Q: The target is the lineage-specific thermal regulator protein from Candidatus Bathyarchaeota.

Target sequence: MRQKLREVQIKFMRGLLDLVVLQFLKVEPMHGYQIITNIRRNFGVYFGPGTIYPLLGALEEKGYIRSRWDLENDRPRKVYSLTPEGQGLLNGTEESLNHICRRLNTIGLNRLYADNHNGVLKSRNQYLKDLKKH

Starting minibinder: DDDDDEEELKATFDEARFELKLAKKSKKKLAKEVGNKNPKEAKKLEKEFDKNFKKGKKILKEETSIKEALKIIIKLVKINEKFRKLLQ

A: Every structure and binding effect here is a computational prediction, and none is measured.

Q: In the binder's first helix, Glu15 rests against target Tyr53. Does E15Q improve the binder?

A: It appears not; predicted binding worsens. Gln15 keeps that contact and hydrogen-bonds to target Tyr80, but the binder's third helix loses some packing. The negative charge may matter here. The starting design remains the reference, meaning the best design so far, on which each mutant is built.

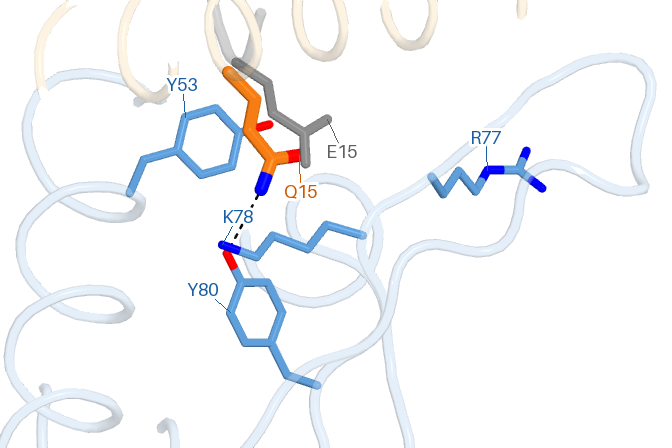
E15Q beside target Tyr53 and Tyr80, with the old side chain gray, the new one orange and target residues blue. Dashes in these pictures mark polar contacts in a single prediction; some don't hold up in repeat predictions, and the text doesn't count them.

Q: Glu8, also in the first helix, lies against target Tyr33 and forms a salt bridge with Arg77. How does E8Q stack up against the reference?

A: Far behind it in predicted binding. No reliable pose emerges. Glutamine is about the same size but neutral, which suggests that the salt bridge is important.

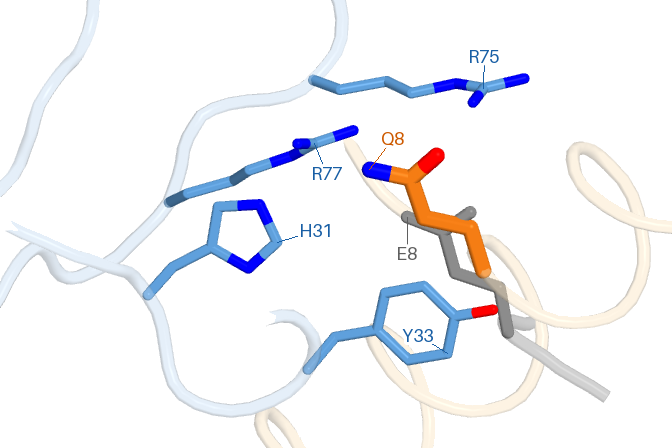
E8Q with target Tyr33, Arg75 and Arg77.

Q: One turn along, binder Thr12 hydrogen-bonds to target Arg77. My colleague thinks T12I binds more poorly than the reference. Is that so?

A: Yes, much more poorly, by prediction. Ile12 touches target Arg75 and Arg77 but has no hydroxyl, and greasy contact is probably a poor replacement for the hydrogen bond.

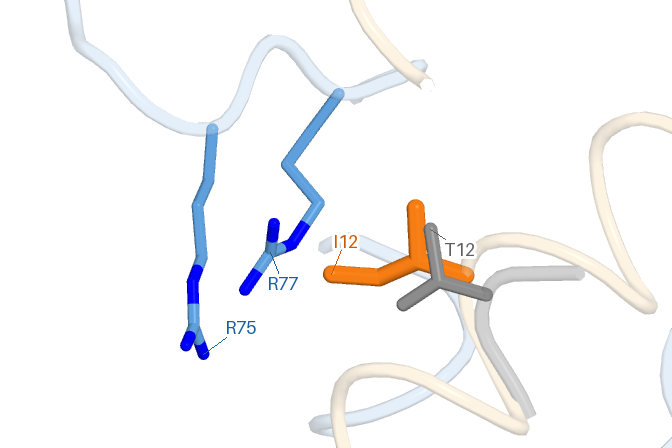
T12I with target Arg75 and Arg77.

Q: In the binder's third helix, Ile74 nestles against target Trp69 and Leu71. Tell me whether I74Y leaves binding better or worse.

A: Far worse, as modelled. Tyr74 finds no lasting contact with the target, and binder Glu7 loses its salt bridge to target Arg40. The larger ring probably cannot fit where isoleucine sits.

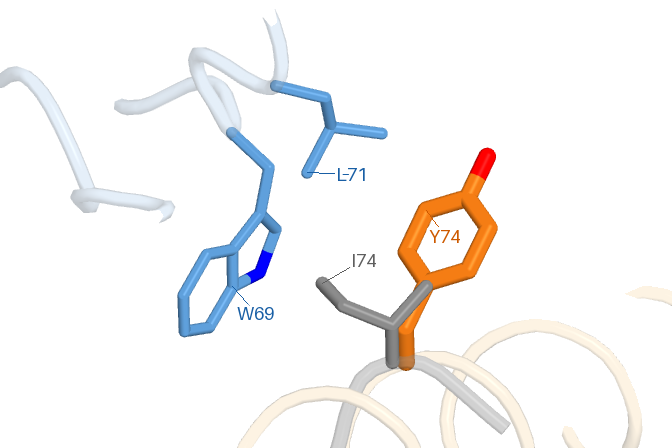
I74Y with target Trp69 and Leu71.

Q: Back in the first helix, Ala11 touches target Tyr33. Is the binder improved by A11L?

A: Apparently not; computed binding weakens. Leu11 keeps that contact, reaches target Ile36 and Pro49, and makes a backbone hydrogen bond to Tyr53. These added contacts do not explain the decline, though the space may be tight for leucine.

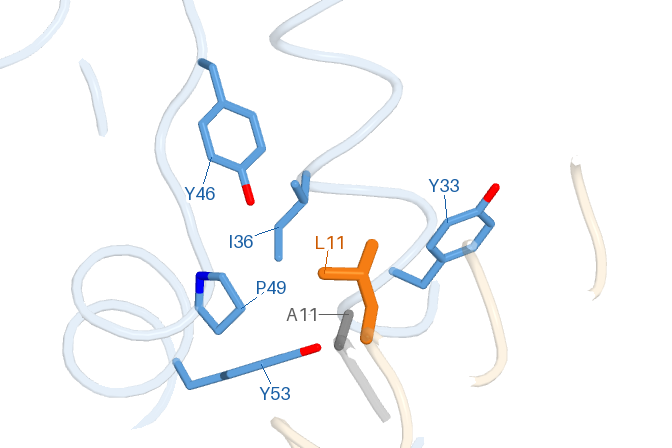
A11L with target Tyr33, Ile36, Pro49 and Tyr53.

Q: E8Y puts a ring in place of the glutamate that meets target Tyr33 and Arg77. How does this mutant compare with the reference?

A: It falls behind in predicted binding. The pose shifts, with Tyr8 lying against target Arg75 and Pro76 and hydrogen-bonding to the proline's backbone. That seemingly fails to make up for the lost bridge to Arg77.

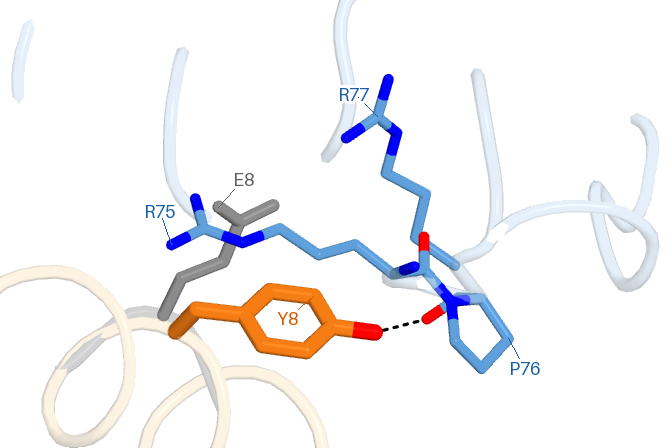
E8Y with target Arg75, Pro76 and Arg77, the old binder overlaid on the new pose.

Q: E8L swaps that same salt-bridging glutamate for a hydrophobic residue. My colleague expects weaker binding. Do you agree?

A: Yes, it is predicted to be far weaker. The binder has no dependable placement, so contacts cannot be read, but leucine cannot pair with the charge of target Arg77.

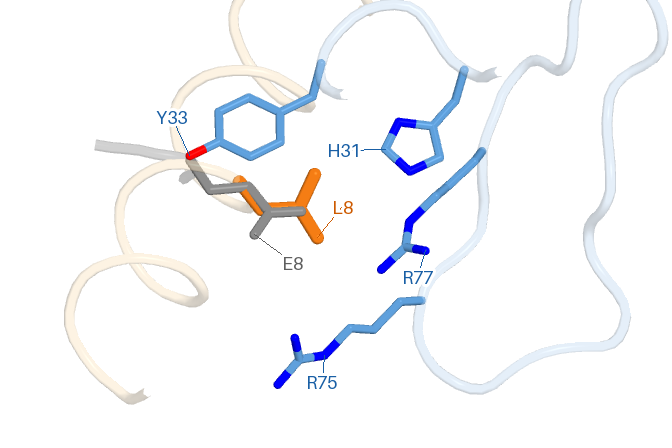
E8L with target Tyr33, Arg75 and Arg77.

Q: And E8S, which leaves a small polar group where Glu8 meets target Tyr33 and Arg77: better or worse?

A: Much worse in the prediction, again with an uncertain pose. Amide, aromatic, aliphatic and hydroxyl replacements all fall short, pointing to a need for the negative charge.

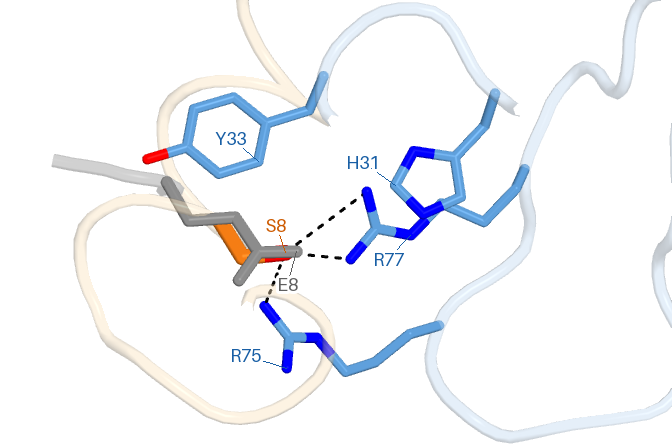
E8S with target Tyr33, Arg75 and Arg77.

Q: Next door, binder Leu9 only grazes target Arg75. Does L9I help?

A: It appears not; modelled binding worsens. Ile9 has no consistent target contact, and target Arg75 trades binder Leu70 for Asp5. The cause is unclear, although isoleucine's branching near the backbone suits a helix less well.

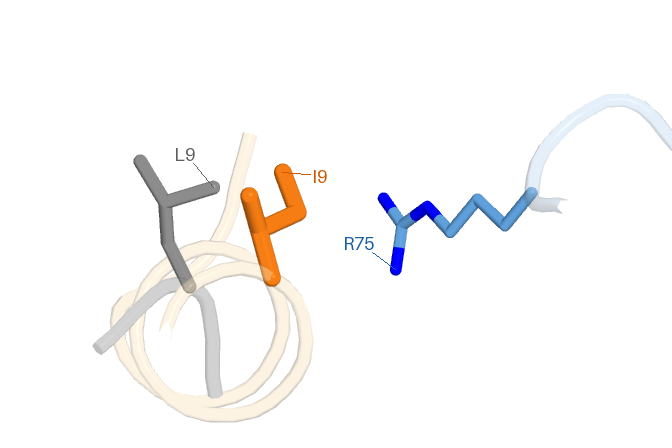
L9I with target Arg75.

Q: Further along the first helix, Glu19 leans on target Trp69 and Lys78, forming a salt bridge with the lysine. Where does E19D stand against the reference?

A: Ahead of it in predicted binding, so this mutant becomes the reference. Asp19 keeps the salt bridge and hydrogen-bonds to Trp69. The shorter side chain may position its carboxylate better for both partners. Elsewhere, binder Asp5 pairs with target Arg75 and binder Glu7 hydrogen-bonds to target Tyr33, while the third helix loses some packing. Similar shifts appear in weaker mutants, so the local change is the likelier cause.

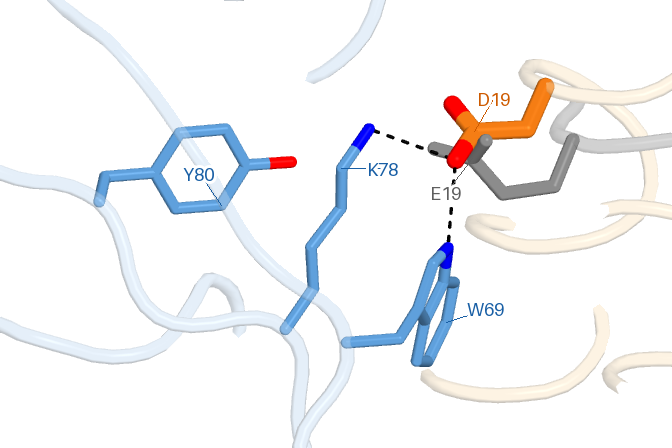
E19D with target Trp69, Lys78 and Tyr80.

Q: With Asp19 in place, binder Glu15 touches target Tyr53, Trp69, Lys78 and Tyr80, hydrogen-bonding to the last. My colleague suspects E15Q weakens binding in this setting. What is your view?

A: The prediction agrees, by a wide margin. Gln15 retains the hydrogen bond but no longer packs against Tyr80, and binder Asp14 loses touch with target Pro49. Since glutamine falls short in both backgrounds, a negative charge near target Lys78 probably matters.

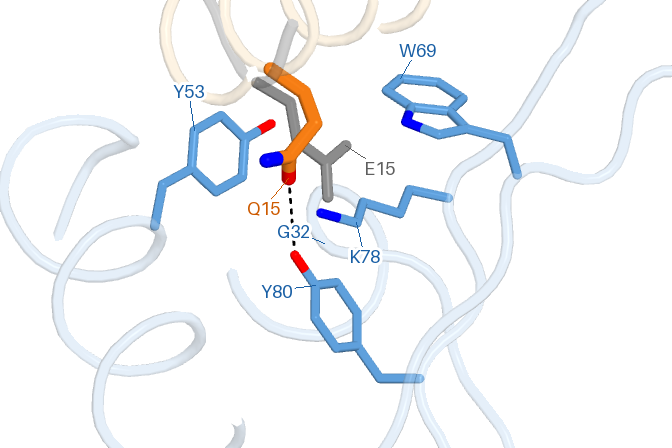
E15Q with target Tyr53, Trp69, Lys78 and Tyr80.

Q: Binder Ala11 now touches target Tyr33 and makes a backbone hydrogen bond to Tyr53. Does A11I leave binding better or worse?

A: Far worse, as computed. Ile11 contacts target Tyr33, Ile36 and Tyr53, but the backbone hydrogen bond disappears, as does the one from binder Glu7 to Tyr33. Together with A11L, this suggests that bulk here keeps the helix from seating properly.

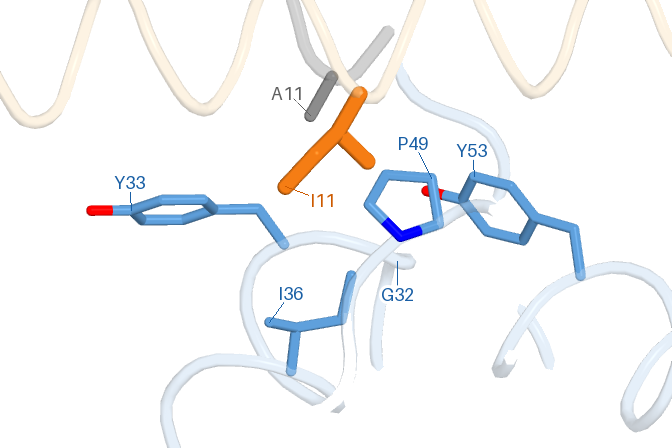
A11I with target Tyr33, Ile36 and Tyr53.

Q: Early in the first helix, Glu7 both lies against target Tyr33 and hydrogen-bonds to it. Is E7P an improvement?

A: Seemingly not; predicted binding drops. Pro7 still touches the ring but loses the hydrogen bond, and binder Asp19 loses its packing against target Lys78. Proline may also disturb the helix.

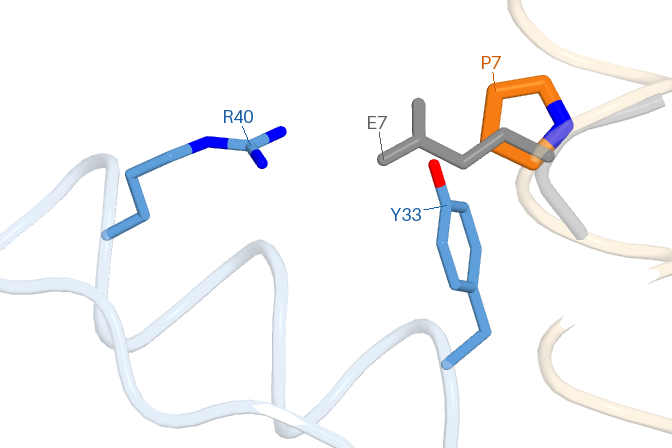
E7P with target Tyr33 and Arg40.

Q: Ala16, in the same helix, sits against target Trp69. How does A16W measure up to the reference?

A: It trails far behind in predicted binding. There is no trustworthy pose to inspect, but a spot that fits a methyl group probably lacks room for tryptophan.

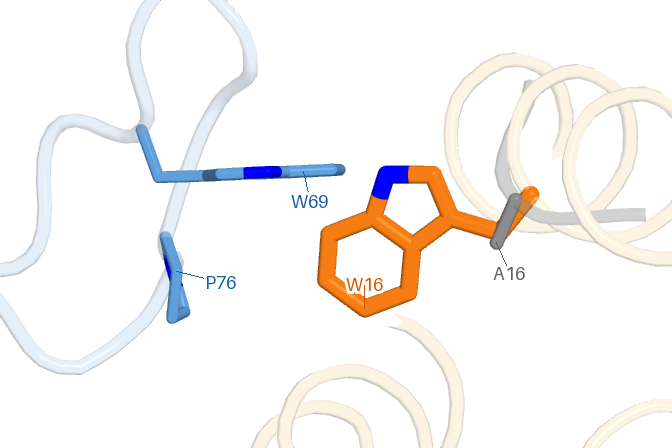
A16W with target Trp69 and Pro76.

Q: E15R reverses the charge of the glutamate lying among target Tyr53, Trp69, Lys78 and Tyr80. Is my colleague justified in expecting poorer binding?

A: Yes, the computed loss is large. No convincing pose is found. A long, positive side chain would plausibly repel Lys78 and crowd the aromatic rings.

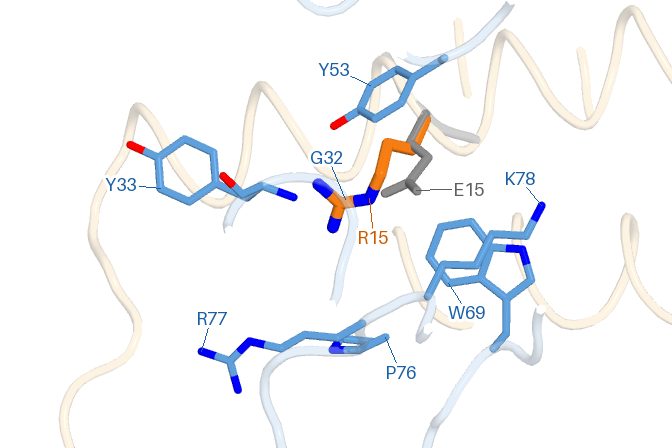
E15R with target Tyr53, Trp69, Arg77 and Lys78, the mutant overlaid on the earlier design's pose.

Q: In the third helix, Leu70 contacts target Trp69, Leu71 and Pro76. Tell me whether L70V binds better or worse than the reference.

A: Better, by prediction, and the substitution is kept. Val70 holds the same partners, while binder Asp5 gains a backbone hydrogen bond to target Arg75. The smaller side chain may let the binder settle more comfortably, though the local contacts do not establish this.

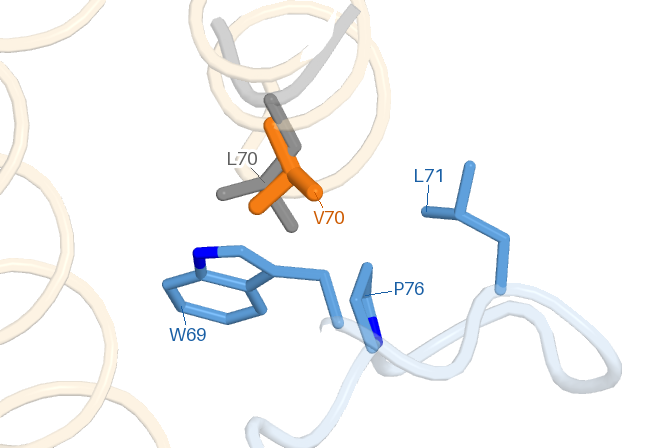
L70V with target Trp69, Leu71 and Pro76.

Q: Which design is best overall?

A: The one carrying E19D and L70V, which is predicted to bind far better than the starting design, with a confidently modelled interface.

Final sequence: DDDDDEEELKATFDEARFDLKLAKKSKKKLAKEVGNKNPKEAKKLEKEFDKNFKKGKKILKEETSIKEAVKIIIKLVKINEKFRKLLQ

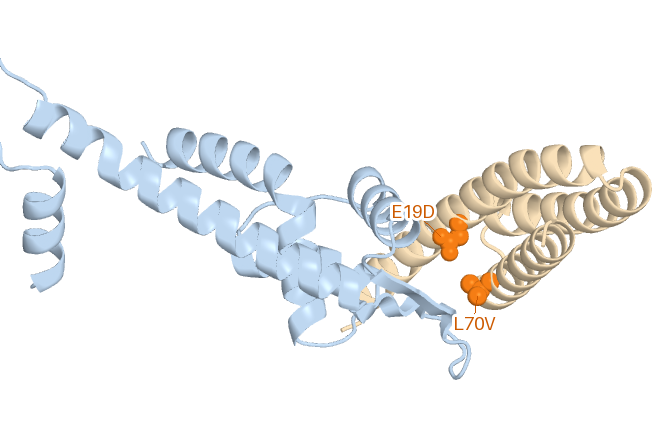
The final complex, with the target pale blue, the binder pale orange and the E19D and L70V side chains as orange spheres.

Q: What does this target want from a binder?

A: The predictions favor an acidic first helix facing the target's basic and aromatic residues. Binder Glu8 pairs with target Arg77, binder Glu15 hydrogen-bonds to target Tyr80 beside Lys78, and the short binder Asp19 engages target Trp69 and Lys78. Glutamate is preferred over proline at binder position 7, leucine over isoleucine at 9, and threonine over isoleucine at 12, although Thr12 ends up against target Trp69 rather than bonded to Arg77. Binder Asp5, Asp14, Phe18, Ile66 and Lys67 also make contact, but their preferences are untested.

Where the surfaces meet closely, the predictions favor modest size: alanine at binder positions 11 and 16, with Val70 and Ile74 covering target Trp69 and Leu71. They argue against removing the charge at binder position 8 or 15, reversing it at 15, or adding bulk at 11, 16 or 74, even when a larger residue reaches more of the target.